# Reshaping a minibinder against an XRE-family transcriptional regulator

Target sequence: MITPTQSKMARAALDWSIRDLARQAAVGVSTVTRFENGQGEPIPATVQAIKLALEAEGIRFTEHGVEMPALGGNDE

Starting binder sequence: SKKEERREFVEEMRKTLAENPPESFTEDLLIELVESFAKFARAAGGPPVSFPNPEKNKKKAKERIEAQVKALAQ

The target is a transcriptional regulator with an XRE-family helix-turn-helix domain, from Pseudochelatococcus contaminans. The site has two parts. A helical stretch bearing Thr5, Lys8, Met9, Ala12 and Ala13 faces the second helix of the 74-residue binder. A strand from Gly65 to Met68, with its flanking loops, pairs with the binder's own strand.

All structures here, and all gains, losses and ties, are computed rather than measured. Each variant makes replacements in the baseline, the best binder up to that point.

## The strand pairing and the helix beside it

The first variant changes valine 49 to leucine and glutamate 55 to lysine. Val49 packs against target Met68 and shares a backbone hydrogen bond with it, while Glu55 has no steady partner. The replacements are predicted to spare affinity, and the baseline stays. Leucine keeps valine's contacts and Lys55 finds none, suggesting that position 49 accepts a slightly longer aliphatic side chain.

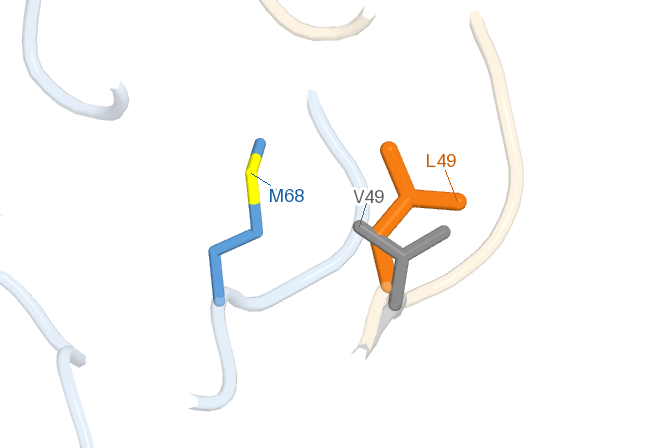
Valine 49 to leucine beside Met68, with the old side chain gray, the new one orange and target residues blue. The close-ups each come from a single predicted structure, whose polar contacts are dashed; the text goes by what most predictions agree on, which may be fewer bonds.

Next come glutamate 27 to lysine, alanine 38 to asparagine and phenylalanine 51 to isoleucine. Glu27 hydrogen-bonds to target Thr5 and forms a salt bridge with Lys8. Ala38 touches target Ala13 and Met68, and Phe51 packs on Met9 while pairing with the Val66 backbone. Introducing all three sharply decreases predicted affinity, leaving no reliable pose. A lysine facing target Lys8 could turn attraction into repulsion, though any of the three may contribute.

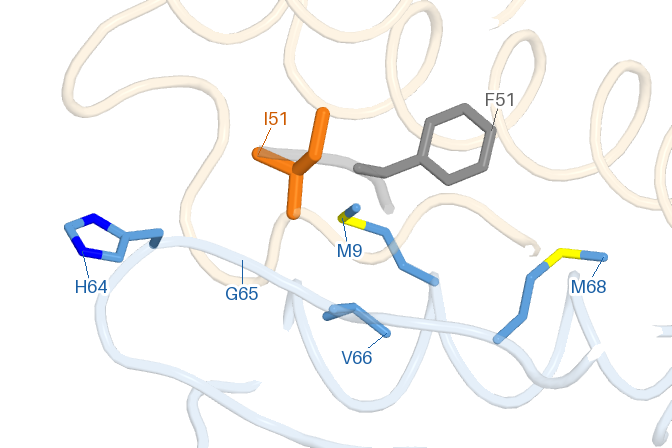
Phenylalanine 51 to isoleucine, overlaid on the baseline pose near target Met9, Val66 and Met68.

Glutamate 27 to leucine is paired with arginine 42 to valine. Glu27 holds target Thr5 and Lys8, and Arg42 hydrogen-bonds to the backbone of target Ala13. This variant is expected to lose much of its affinity, and its placement is uncertain. Neither new side chain can hydrogen-bond, so polar anchors at both ends of the helical contact are probably lost.

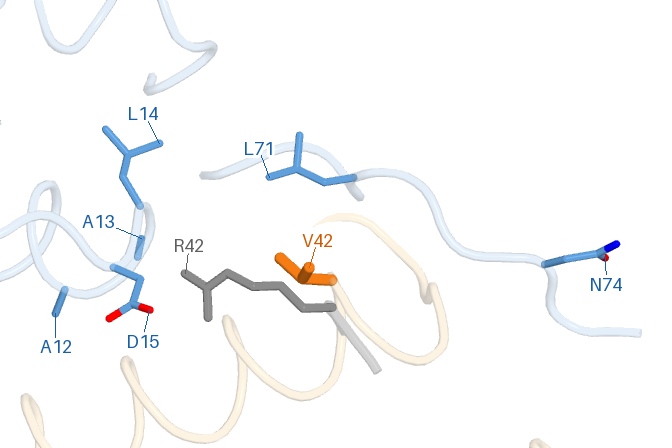
Arginine 42 to valine near target Ala13, Asp15 and Leu71.

Valine 49 to phenylalanine and phenylalanine 51 to lysine alter the strand residues lying against target Met68 and Met9, respectively. The pair severely compromises predicted affinity, and no convincing complex emerges. Lysine would bring a charge among the methionines, and the ring at 49 may be too bulky.

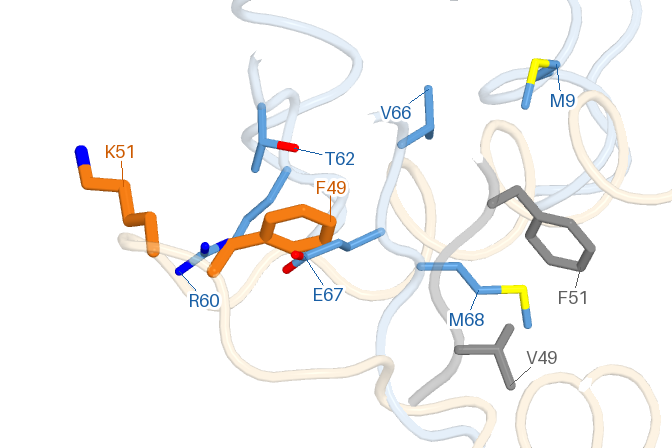
Valine 49 to phenylalanine and phenylalanine 51 to lysine, overlaid on the baseline pose near target Met9, Val66 and Met68.

## The helix and the loop that follows

Isoleucine 31 to tyrosine accompanies glycine 46 to glutamate. Ile31 rests on target Lys8, and Gly46 makes a backbone hydrogen bond with target Leu71. Introducing them greatly lowers computed affinity, with no trustworthy pose. Tyrosine may crowd the helices, or the loop may need a backbone shape that glycine adopts most easily.

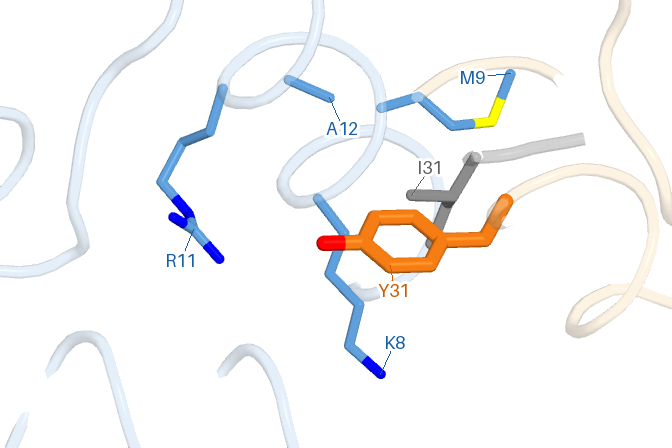
Isoleucine 31 to tyrosine near target Lys8, Met9, Arg11 and Ala12.

Glutamate 27 to glutamine changes the partner of target Thr5 and Lys8, while arginine 64 to leucine changes a third-helix residue bonded to the backbone of target His64. The variant is predicted to lose affinity. Gln27 keeps the Thr5 hydrogen bond but not the salt bridge, and Leu64 makes no steady contact. The charge at 27 likely matters, although other contacts disappear too, including binder Val49's packing on Met68.

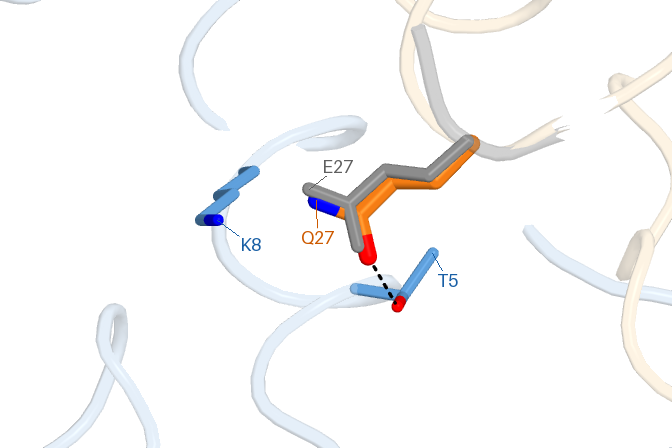
Glutamate 27 to glutamine beside target Thr5 and Lys8.

Alanine 38 to serine comes with glycine 46 to tyrosine. Ala38 sits against target Ala13 and Met68, and Gly46 bonds to the Leu71 backbone. These replacements compromise modelled affinity. Ser38 gains a hydrogen bond to the Ala13 backbone but leaves Met68, while Tyr46 loses the Leu71 bond and only grazes Ala70. The new bond apparently does not repay those losses.

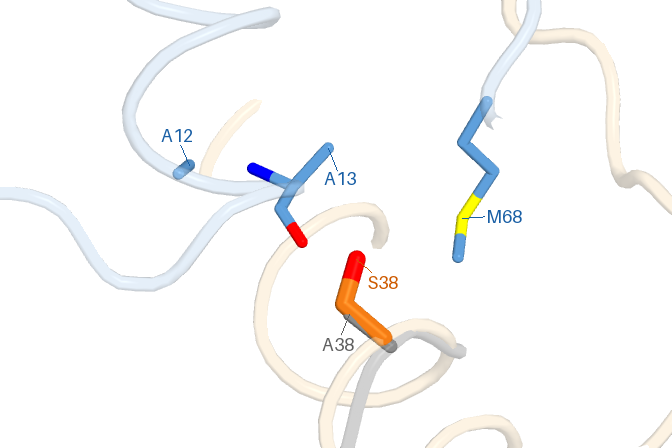
Alanine 38 to serine near target Ala12, Ala13 and Met68.

## Along the strand

Valine 49 to leucine returns, now with serine 50 to lysine and proline 52 to histidine. Val49 lies on target Met68, while Ser50 only brushes Val66 and Glu67, and Pro52 brushes Met9, His64 and Gly65. Introducing the three increases predicted affinity, and they enter the baseline.

Leu49 keeps the Met68 contacts, Lys50 packs on target Glu67, and His52 packs on target His64. Binder Glu55 gains a hydrogen bond to Thr5, while binder Asn53 and Arg64 each lose one. Since Leu49 appeared earlier in a neutral variant, the gain probably comes from fuller contact at 50, 52 or both.

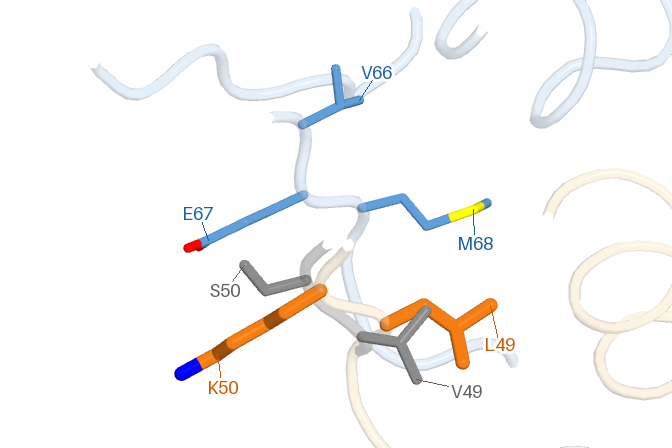
Valine 49 to leucine and serine 50 to lysine along target Val66, Glu67 and Met68.

## The helical face and outlying positions

Serine 1 to glycine is combined with valine 34 to glutamate. Ser1 has no steady target contact, whereas Val34 nestles among target Met9, Ala12 and Ala13. The variant is expected to lose a great deal of affinity and has no dependable pose. Burying a carboxylate in that nonpolar patch is the likelier cause.

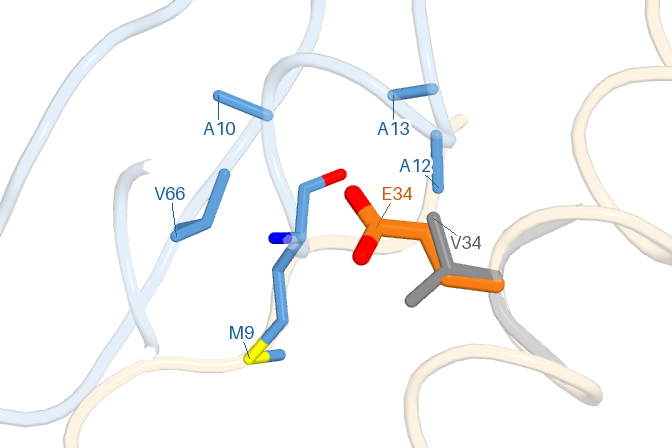
Valine 34 to glutamate, overlaid on the baseline pose near target Met9, Ala12 and Ala13.

The next replacements are arginine 6 to glutamate, arginine 42 to leucine and asparagine 53 to serine. Arg6 has no lasting contact with the target, Arg42 bonds to the Ala13 backbone, and Asn53 pairs with the His64 backbone. Together they badly compromise predicted affinity and leave the pose unresolved. Leucine cannot supply arginine's hydrogen bond, a plausible cause that this variant does not isolate.

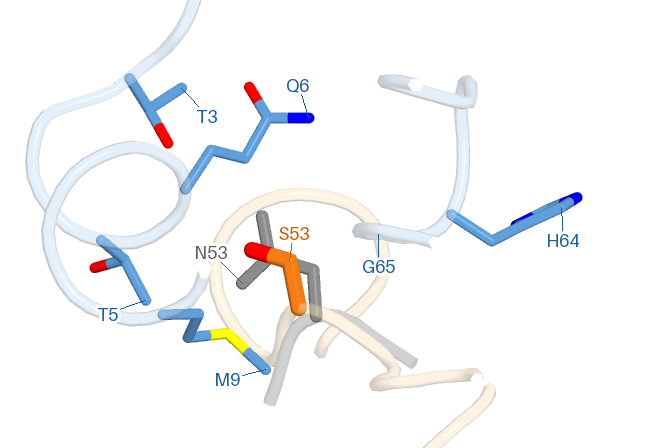
Asparagine 53 to serine near target Thr5, Gln6, Met9 and His64.

Alanine 38 to leucine joins lysine 56 to arginine. Ala38 packs on target Ala13, and Lys56 just reaches target Glu63. Introducing them markedly decreases computed affinity, with no credible placement. Arginine is a conservative change at the margin, so suspicion falls on leucine, which may not fit where the helices approach closely.

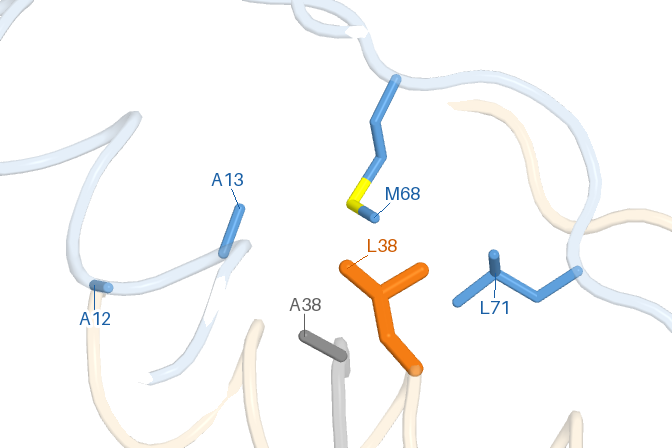
Alanine 38 to leucine, overlaid on the baseline pose near target Ala13, Met68 and Leu71.

Valine 34 to isoleucine and glutamate 35 to arginine change neighbors that both touch target Ala12, with Val34 also meeting Met9 and Ala13. This variant is predicted to gain affinity and becomes the baseline.

Ile34 covers the same patch with an extra carbon, and Arg35 forms a salt bridge with target Asp15 despite the like charge of target Arg11 nearby. Binder Leu30 and Ile31 now pack on Met9, which Phe51 leaves. Fuller packing, the new charge pair or both could explain the gain.

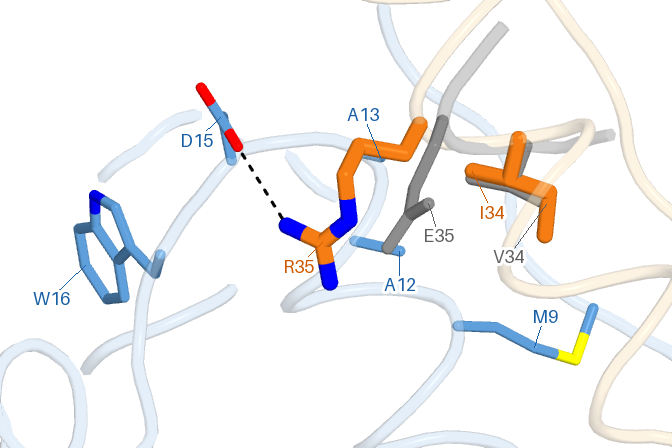
Valine 34 to isoleucine and glutamate 35 to arginine near target Met9, Ala12, Ala13 and Asp15.

## The strand and its flanking loops

Proline 48 to glycine and lysine 56 to valine lie on either side of the binder's strand. Pro48 packs on target Pro69 and Ala70, while Lys56 skims Glu63 and His64. The pair boosts predicted affinity and is carried into the baseline.

Gly48 makes only faint contact, but Val56 packs on target His64. Binder Phe51 gains contact with Met68 and Asn53 with Met9, while Glu55 stops packing on Thr5. Valine's packing may help, or a more flexible loop may let the strand settle.

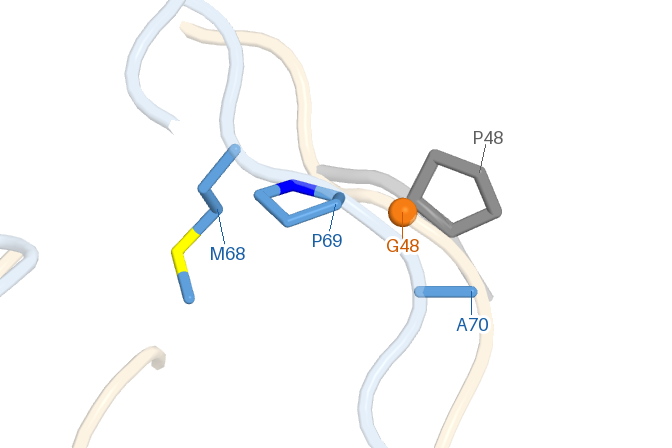
Proline 48 to glycine beside target Met68, Pro69 and Ala70.

Phenylalanine 51 to proline comes with histidine 52 to phenylalanine. Phe51 pairs with the target Val66 backbone and packs on Met68, and His52 rests on target His64. Introducing them steeply decreases modelled affinity. Pro51 keeps the backbone bond and touches Met9 and Val66 instead of Met68, while Phe52 stays on His64. The contacts alone do not explain so large a drop, though losing the ring at 51 may leave a gap.

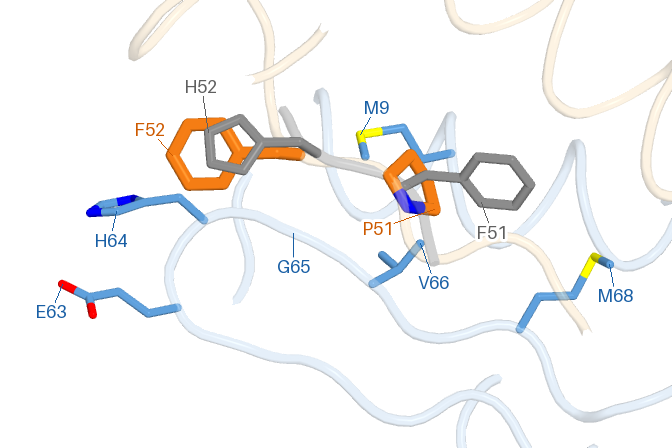
Phenylalanine 51 to proline and histidine 52 to phenylalanine near target Met9, His64, Val66 and Met68.

Lysine 50 to isoleucine and phenylalanine 51 to arginine replace the partners of target Glu67 and Met68, respectively. The variant is expected to lose affinity heavily. Ile50 hardly reaches Glu67, and Arg51 keeps the Val66 backbone bond but trades Met68 for Met9. Charge seems misplaced here, removed from beside a glutamate and added to a nonpolar region.

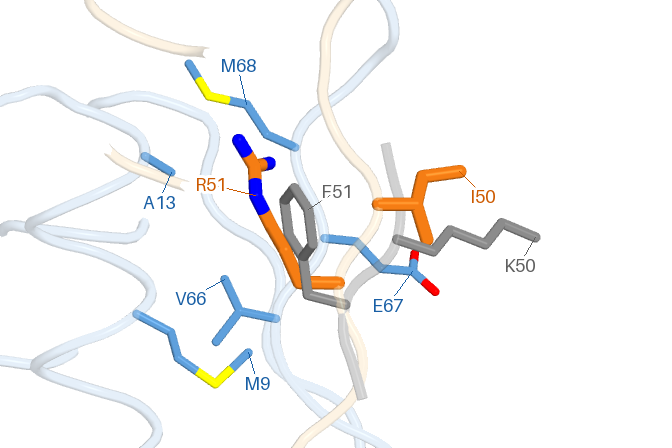
Lysine 50 to isoleucine and phenylalanine 51 to arginine near target Met9, Glu67 and Met68.

## Across the helical contact

Arginine 35 to tryptophan is paired with proline 54 to glutamine. Arg35 packs on target Ala12 and forms a salt bridge with Asp15, while Pro54 lightly touches Thr5 and Met9. The replacements strongly compromise predicted affinity, and no clear pose remains. Tryptophan adds bulk without a charge to match Asp15, and losing proline may loosen the loop.

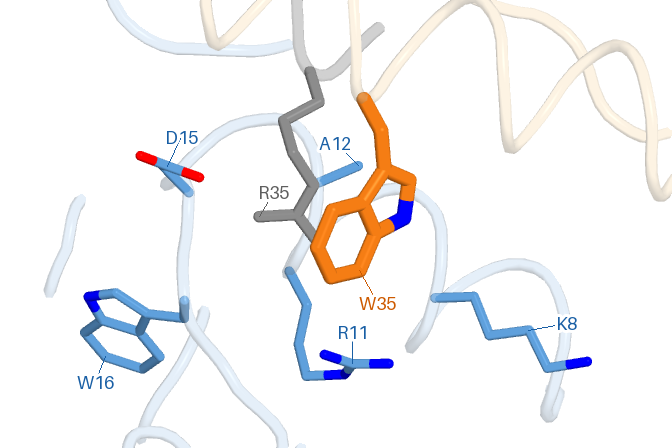
Arginine 35 to tryptophan near target Arg11, Ala12 and Asp15.

Glutamate 27 to tyrosine accompanies isoleucine 31 to valine. Glu27 engages target Thr5 and Lys8, and Ile31 packs on Lys8 and Met9. Introducing the pair greatly decreases computed affinity. Tyr27 hydrogen-bonds to Lys8 but gives up the salt bridge and the Thr5 bond, and Val31 touches Ala12 in place of Met9. As with glutamine, a neutral hydrogen bond seems a poor substitute for glutamate's charge, though the shorter valine may share the blame.

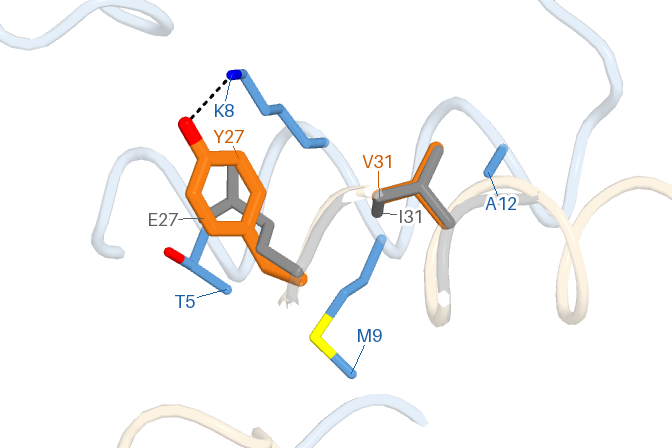
Glutamate 27 to tyrosine and isoleucine 31 to valine near target Thr5, Lys8, Met9 and Ala12.

Alanine 38 to tryptophan comes with arginine 42 to isoleucine and glycine 45 to tyrosine. Ala38 touches target Ala13 and Met68, Arg42 bonds to the Ala13 backbone and packs on Leu71, and Gly45 skims Leu71 to Gly73. This variant is predicted to lose much of its affinity.

Trp38 spreads over target Ala13, Leu14 and Asp15, Ile42 keeps only the Leu71 packing, and Tyr45 grazes Ala70. Binder Leu49 and Phe51 leave Met68, and Gly46 loses its Leu71 bond, suggesting that the added bulk pries the interface open.

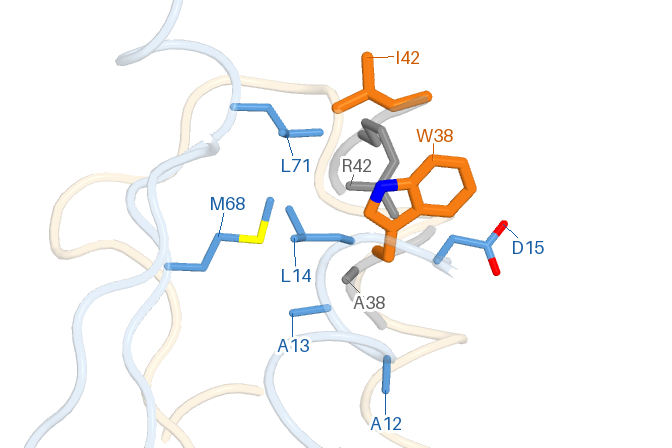
Alanine 38 to tryptophan and arginine 42 to isoleucine near target Ala13, Leu14, Asp15, Met68 and Leu71.

## What this target wants from a binder

The best design overall has this sequence: SKKEERREFVEEMRKTLAENPPESFTEDLLIELIRSFAKFARAAGGPGLKFHNPEVNKKKAKERIEAQVKALAQ

It carries Ile34, Arg35, Gly48, Leu49, Lys50, His52 and Val56. Its interface is modelled with confidence, and it is predicted to bind far better than the starting binder.

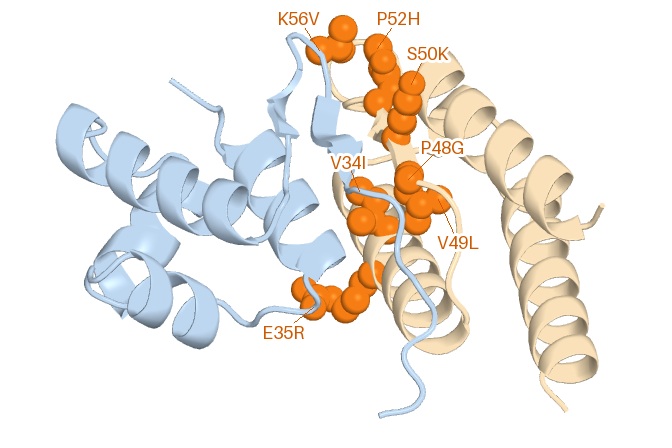
The final complex, with the target pale blue, the binder pale orange and side chains that differ from the start as orange spheres.

Because the replacements come in groups, preferences at single positions are inferences. On the binder's helix, the predictions favor aliphatic side chains at 31 and 34 over the patch around target Met9, and a small alanine at 38 against Ala13. Polar anchors surround this core: Glu27 for target Thr5 and Lys8, Arg35 for Asp15, and Arg42 for the Ala13 backbone.

Along the strand, they favor backbone pairing with target His64, Val66, Met68 and Leu71, the last through binder Gly46. Leucine or valine at 49 and phenylalanine at 51 suit target Met68, Lys50 suits Glu67, and His52 and Val56 cover His64.

The predictions argue against charge at 34 or 51, larger side chains at 38 or 46, and giving up Glu27, Arg42 or the ring of Phe51.